User: The target is a bacterial sulfite reductase, possibly one domain of it.

Target sequence: MADKMSVEAIADAMFNIVKQYAGKKRYKAGDLTKEILSTYGDKVDKQDCKTAIRTLMDSGRCIYGYAGGSFIALPGTEGAAKG

Starting antibody Fv, numbered sequentially along each chain: VH: QVQLVQSGAEVKKPGSSVKVSCKASGYTDPYSDISWVRQAPGQGLEWMGRIILVIGIANYAQKFQGRVTITADKSTSTAYMELSSLRSEDTAVYYCARSDFLDLDYSDFGYWGQGTTVTVSS VL: QSVLTQPPSASGTPGQRVTISCSGSSSNIGAYDVNWYQQLPGTAPKLLIYDNDNRPRGVPDRFSGSKSGTSASLAISGLQSEDEADYYCAAYDDSLEGDVFGGGIKLTVL

Predicted starting complex, target first:
């Protein structure tokens, strides 16, 4: 059977997608998860994807943004949720 | 499964204020937002505003700016909406709705409270 | 008036397919995902479709959503009597800096 990706490897893959599409597409947690599942197949699952996203957010590698829904943003973007 | 329970019905006089509570039970995600939506009798849904819990900032629909205040108490998992200077047109059912960022199968307004009827009459 | 326009009513017979429209602009539907809500009489709204075309857990696959340009549609196939309800579209709007709901559409099952 294929080896599972670590949560850290999933988080790195997710970070790279967010970085590549910064300013082009706002990734919601569900969108990002779907793309990871499609790319890596049975090496990943939804729960590890959720944990990876939380790791990105808790570490500050990514930040919370809000524009027509919650999305994952890079630090220093004007898309972060504000009053 | 998150459940939202709102405070009970209120009857108010014009010019007064009302404060409605919305308590979440079950698991709550710190990356969440809570919106308030009202519905006058026989009318549609009207968004009033939202609080984004992780940053503690509220945003209000322009129609309600200056009359509405949305707050949250994380220690009790309770959000509040206060509407001041009430008038008869504010008679409505007031709903809270919650969206959890990491709920991969839901989006904005994924969970709704049961509604709180506020009647404004002299 | 709502910035998202829905017809006030629609009707169908059991087993029929009906389509409910929602028209917006580039500042809302053209830029942001559309959600759909079902409201049965006397109850709170319930999320029916999120992010244009996704069904939450527990929503039957006879409900489907789509979006093209500045318009969105909700389709209900195999119409049933319990589908009689009000249906609302919703999206974020840039110019209002907030969420907007359509005016709602009363679906009657004859």
């Amino acid at each position: 059977m294929a080896d599972k990706m670590s949560v850290e490897a999933i988080a790195d893959a997710m970070f790279n997608i967010v970085k590549q599409y910064a300013g082009k597409k706002r990734y919601k947690a569900g969108d990002l998860t779907k793309e990871i599942l499609s790319t890596y197949g049975d090496k990943v699952d939804k729960q590890d994807c959720k944990t990876a996203i939380r790791t990105l957010m808790d570490s500050g590698r990514c930040i919370y943004g809000y524009a027509g829904g919650s999305f994952i943003a890079l630090p220093g973007t004007e898309g972060a949720a504000k009053g | 499964q998150v459940q939202l329970v709102q405070s009970g019905a209120e009857v108010k006089k014009p010019g007064s204020s009302v404060k409605v509570s919305c308590k979440a039970s079950g698991y709550t995600d710190p990356y969440s937002d809570i919106s308030w939506v009202r519905q006058a009798p026989g009318q549609g849904l009207e968004w009033m505003g939202r609080i984004i819990l992780v940053i503690g900032i509220a945003n209000y629909a322009q129609k309600f700016q200056g009359r509405v205040t949305i707050t949250a108490d994380k220690s009790t998992s309770t959000a509040y909406m206060e509407l001041s200077s009430l008038r008869s047109e504010d008679t409505a059912v007031y709903y809270c709705a919650r969206s959890d960022f990491l709920d991969l199968d839901y989006s904005d307004f994924g969970y709704w409270g049961q509604g709180t009827t506020v009647t404004v009459s002299s | 008036q709502s910035v998202l326009t829905q017809p006030p009513s629609a009707s169908g017979t059991p087993g029929q397919r009906v389509t409910i429209s929602c028209s917006g602009s580039s500042s809302n539907i053209g830029a942001y995902d559309v959600n759909w809500y079902q409201q049965l009489p006397g109850t709170a709204p319930k999320l029916l479709i999120y992010d244009n075309d996704n069904r939450p857990r527990g929503v039957p696959d006879r409900f489907s959503g789509s979006k093209s340009g500045t318009s969105a549609s909700l389709a209900i196939s195999g119409l049933q009597s319990e589908d009689e309800a009000d249906y609302y579209c919703a999206a974020y709007d840039d110019s209002l800096e907030g969420d907007v709901f359509g005016g709602g559409i009363k679906l009657t099952v004859l």

Advisor: All structures and binding outcomes here are computed rather than measured.

User: For the first round, describe how the variant with heavy R50L, D105Q and D108A binds compared with the start.

Advisor: It is predicted to bind more weakly, so the start remains the parent, the design that new mutations build on. Heavy L50 still rests against target Y66, but the hydrogen bonds from heavy R50 and D108 to that tyrosine disappear. Neutral heavy Q105 also gives up the salt bridge to target K46. New hydrogen bonds elsewhere apparently fail to compensate.

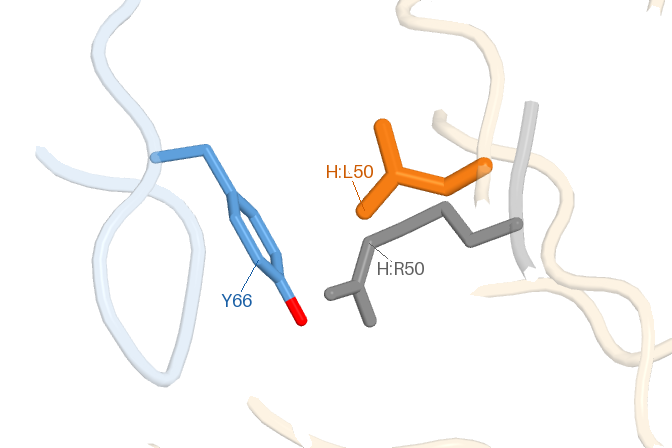
Heavy R50L beside target Y66, with the old side chain gray, the new one orange and the target blue. In every panel, a dashed line is a polar contact in that particular model; the description keeps to bonds found in a majority of the models.

User: What is your verdict on heavy P30K and I55R: a help, a hindrance or neither?

Advisor: A predicted help, and this becomes the parent. Heavy P30 only grazed target R54, whereas lysine forms a salt bridge with target D58. Heavy R55 trades packing against target A81 for slight contact with Y64 and G65, and heavy Y31 gains a hydrogen bond to the target M57 backbone. Neither mutation can be credited alone.

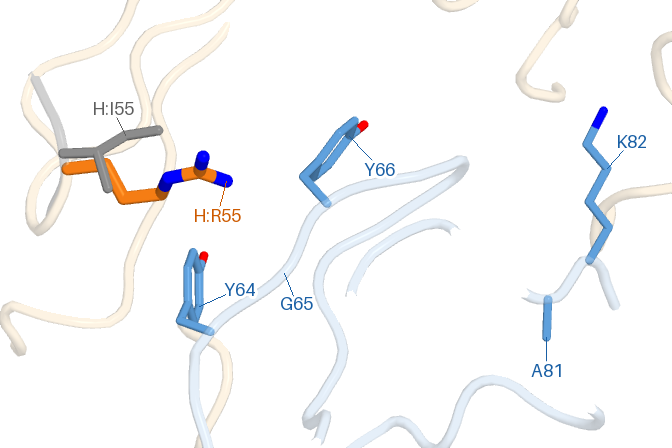
Heavy I55R near target Y64, G65 and A81.

User: Would heavy S32Y, D33E, L53P and F101L be a step backward?

Advisor: No, a predicted step forward, and all four carry over. Heavy L101 keeps phenylalanine's contacts with target M57, Y64, S70, F71 and I72, losing A29, so a smaller hydrophobe seems sufficient for this largely nonpolar patch. Heavy E33 exchanges a hydrogen bond to target S70 for a backbone one with Y64. Heavy Y32 hardly reaches the target and P53 has no stable contact, leaving their roles unexplained.

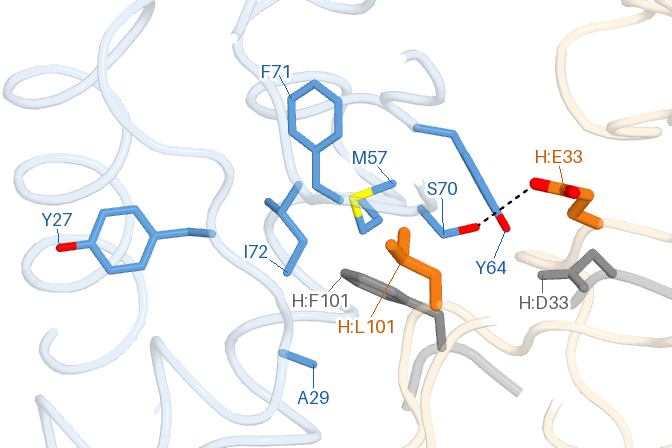
Heavy F101L and D33E with target M57, Y64, S70, F71 and I72.

User: What do heavy K30P, E33D and R55I do to affinity?

Advisor: They leave predicted affinity about the same, and the parent stays. Salt bridges from heavy K30 to target D58 and heavy R55 to target E78 vanish. Meanwhile heavy D33 hydrogen-bonds to target Y64 and S70, and heavy R50 regains target Y66. These gains may offset the losses, or the bridges may matter little here.

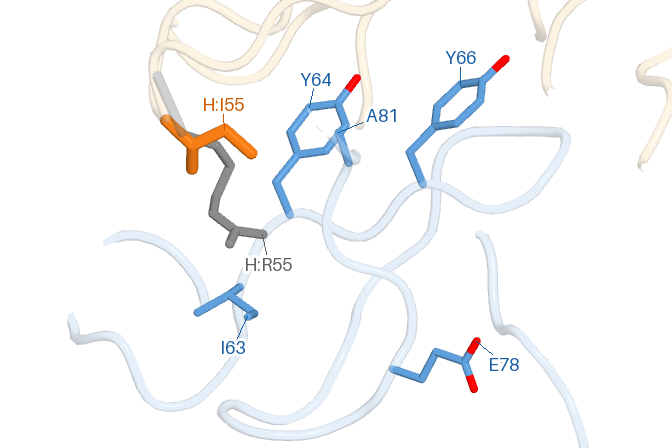
Heavy R55I near target Y64, E78 and A81.

User: Suppose heavy L104I and light Y32F, D51E and Y92H were present. Would this be a poorer binder?

Advisor: No, it is modelled as about equally good, and the parent is retained. The chemistry largely survives: heavy I104 still meets target A29 and K46, light E51 still pairs with target K28, and light F32 and H92 still cover target G68. That may explain the tolerance.

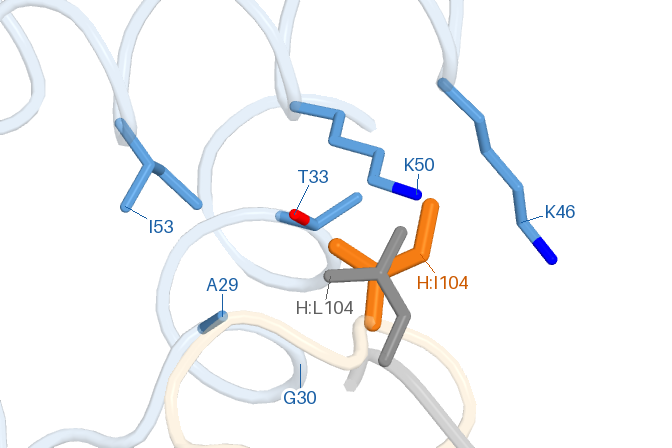
Heavy L104I among target A29, K46 and K50.

User: How does the variant with heavy Y32S and R55I plus light Y32N and D94V compare with the parent?

Advisor: It is predicted to bind far more weakly and is dropped. Light N32 hydrogen-bonds to target R26 but loses the ring's packing against R26 and G68. Heavy I55 gives up arginine's hold on target Y64 and E78. Heavy S32 gains a backbone hydrogen bond with target Y64, while light V94 loses a faint contact with target K82. Since heavy R55I appeared in a neutral round, the other mutations seem likelier causes.

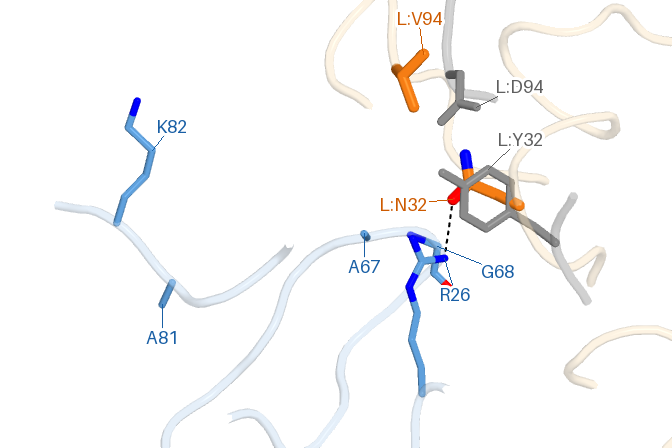
Light Y32N and D94V with target R26, G68 and K82.

User: Are heavy S99R and Y106T with light A31V a help, a hindrance or neither?

Advisor: A help in the predictions, giving a new parent. Heavy S99 only skimmed the target, but the longer arginine lies against target G69. Light V31 makes a backbone hydrogen bond with target R26, and heavy 106 has no lasting contact either way. Heavy D105 recovers its salt bridge to target K46, although the heavy R55 and D108 bridges go. The individual contributions are unresolved.

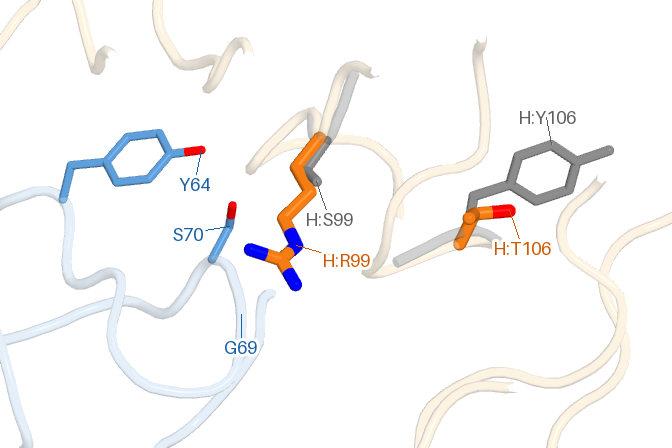
Heavy S99R and Y106T with target Y64, G69 and S70.

User: Would heavy Y31L and Y32G set the binder back?

Advisor: Yes, predicted binding worsens, so the parent stands. Heavy Y31 lies against target M57 and Y64 while hydrogen-bonding to D58. Leucine, lacking the ring and hydroxyl, keeps only M57. Glycine at heavy 32 might also loosen the loop, where neighboring heavy K30 and E33 lose contacts.

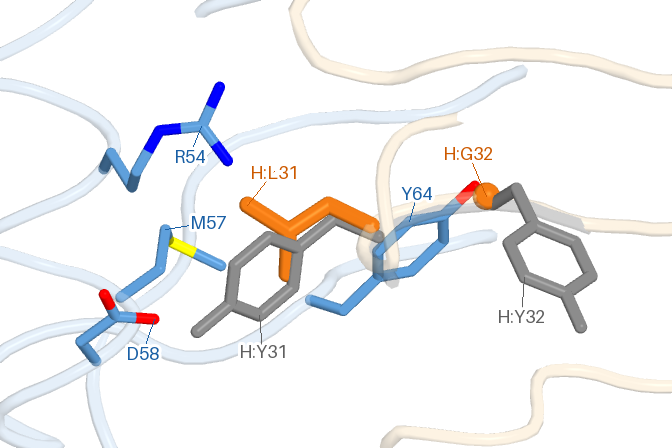
Heavy Y31L and Y32G near target M57, D58 and Y64.

User: What happens to affinity with heavy R55I and L101F plus light V31S and Y32N?

Advisor: Computed affinity falls, and none is kept. Heavy F101 touches the same residues as leucine, and heavy I55 still meets target Y64, though without the hydrogen bond. The light chain's losses look more telling: S31 lets go of target R26, and N32 only brushes a surface that tyrosine covered at target R26, A67 and G68.

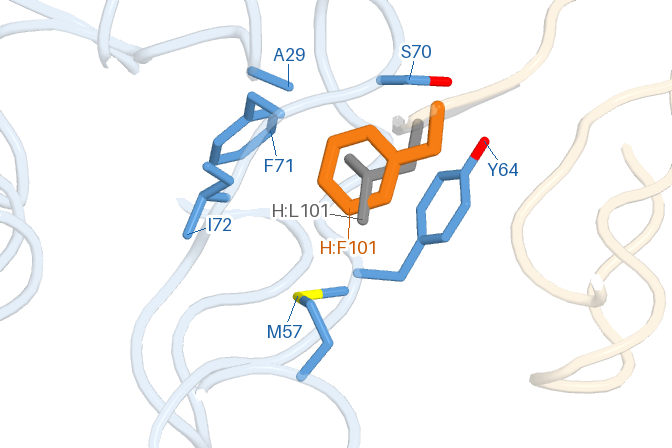
Heavy L101F among target M57, Y64, F71 and I72.

User: Suppose the parent carried heavy Y32D and S107A with light D51E and Y92L. Would it bind more poorly?

Advisor: Yes, far more poorly by prediction, so these are discarded. Heavy A107 and light E51 lose contact with target K28, the glutamate pairing with target K34 instead. Light L92 shifts from target A67 and G68 to G68 and G69, and heavy D32 has no stable contact. Light D51E was tolerated earlier when it held target K28, which suggests that releasing this lysine is part of the cost.

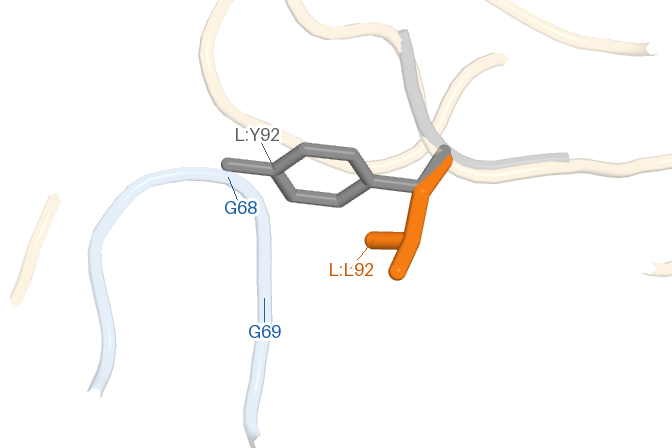
Light Y92L near target G68 and G69, with the old binder laid onto the new pose.

User: Describe how the variant with heavy R55I and L102F plus light N54D and D94I binds.

Advisor: It is expected to bind more weakly than the parent, which stays. Light I94 cannot keep aspartate's salt bridge to target K82, and light D54 loses a marginal contact with target K34. Heavy I55 drops the hydrogen bond to the target Y64 backbone, while heavy F102 meets target I53 and R54 as leucine did. The lost polar contacts are a plausible cause.

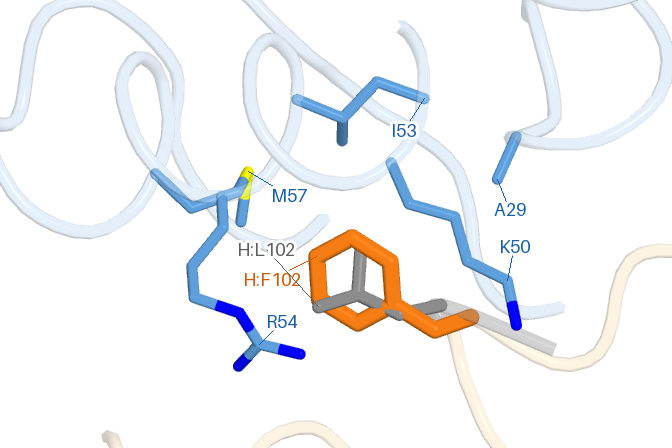
Heavy L102F beside target I53 and R54.

User: Your verdict on heavy K30R and L102Y: help, hindrance or neither?

Advisor: A predicted hindrance, so neither is adopted. Heavy R30 preserves the bridge to target D58, and heavy Y102 adds target K50 to I53 and R54. Heavy L104 loses target K46, perhaps because the bulkier ring nudges the loop, but the contacts do not clearly explain this result.

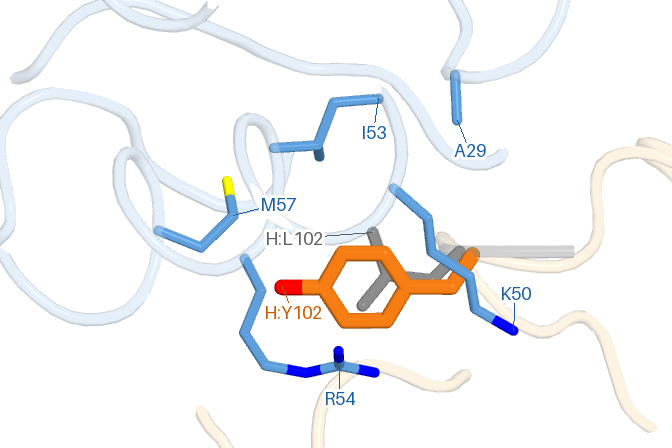
Heavy L102Y beside target K50, I53 and R54.

User: Would heavy Y31N with light D33R be a step backward?

Advisor: Yes, modelled binding worsens, and the parent is unchanged. Heavy N31 engages target Y64 but leaves M57 and D58. Light R33 replaces a salt bridge to target K28 with a nearby positive charge, which probably repels it. Its new links to target D31 and the R26 backbone apparently do not make up the difference.

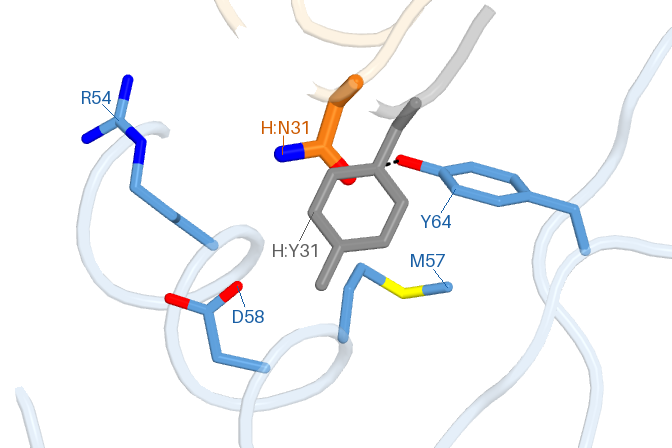
Heavy Y31N near target M57, D58 and Y64.

User: What do heavy K30H and N59S do to affinity?

Advisor: They leave it essentially alone in the predictions, so the parent continues. Heavy S59 loses only a glancing contact with target Y66. Heavy H30 gives up the salt bridge to target D58, again suggesting that this bridge is dispensable.

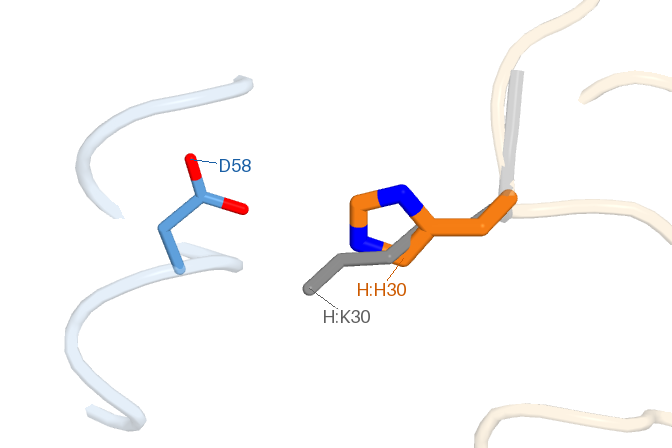
Heavy K30H beside target D58.

User: Suppose heavy Y31H and D105N were present. Would the binder be poorer?

Advisor: Yes, it is predicted to be much poorer, and the parent holds. Heavy H31 still reaches target M57 and D58, but loses the hydrogen bond to the D58 backbone and swaps packing against target Y64 for a hydrogen bond. Uncharged heavy N105 forfeits the salt bridge to target K46. Either mutation could contribute.

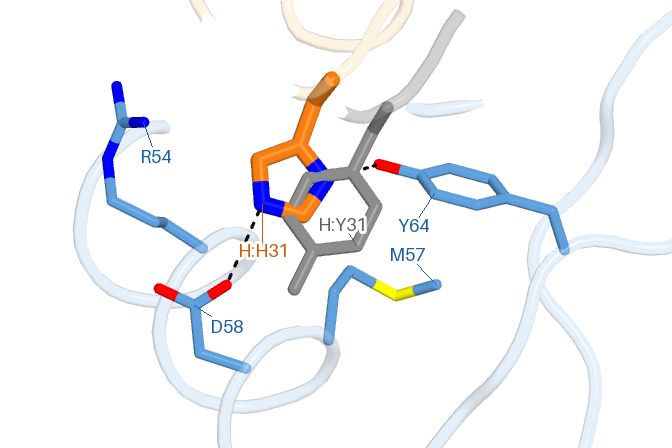
Heavy Y31H near target M57, D58 and Y64.

User: Which design is best overall, and what does this target want?

Advisor: The parent from round seven, predicted to bind far better than the start, with a confidently modelled interface. It carries heavy P30K, S32Y, D33E, L53P, I55R, S99R, F101L and Y106T, plus light A31V.

Its sequence: VH: QVQLVQSGAEVKKPGSSVKVSCKASGYTDKYYEISWVRQAPGQGLEWMGRIIPVRGIANYAQKFQGRVTITADKSTSTAYMELSSLRSEDTAVYYCARRDLLDLDTSDFGYWGQGTTVTVSS VL: QSVLTQPPSASGTPGQRVTISCSGSSSNIGVYDVNWYQQLPGTAPKLLIYDNDNRPRGVPDRFSGSKSGTSASLAISGLQSEDEADYYCAAYDDSLEGDVFGGGIKLTVL

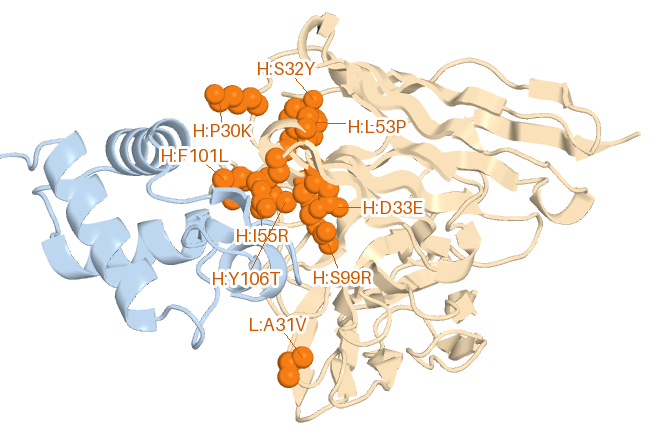
The whole final complex, with the target pale blue, the binder pale orange and side chains that differ from the start as orange spheres.

The predictions favor a hydrophobic center: leucine at heavy 101 against target M57, Y64, F71 and I72, with aliphatic side chains at heavy 102 and 104 along the helices. They favor tyrosine at heavy 31, combining packing with hydrogen bonds to target D58, and an aromatic ring at light 32 over target G68. Around these, they favor acids facing lysines: light D33 and D51 at target K28, heavy D105 at target K46 and light D94 at target K82. Heavy 30 appears tolerant.

They argue against a positive charge at light 33, aromatics at heavy 102, asparagine at light 32, and replacing heavy Y31 or Y32, though contacts do not explain the last. Because every round combines mutations, these preferences remain inferences.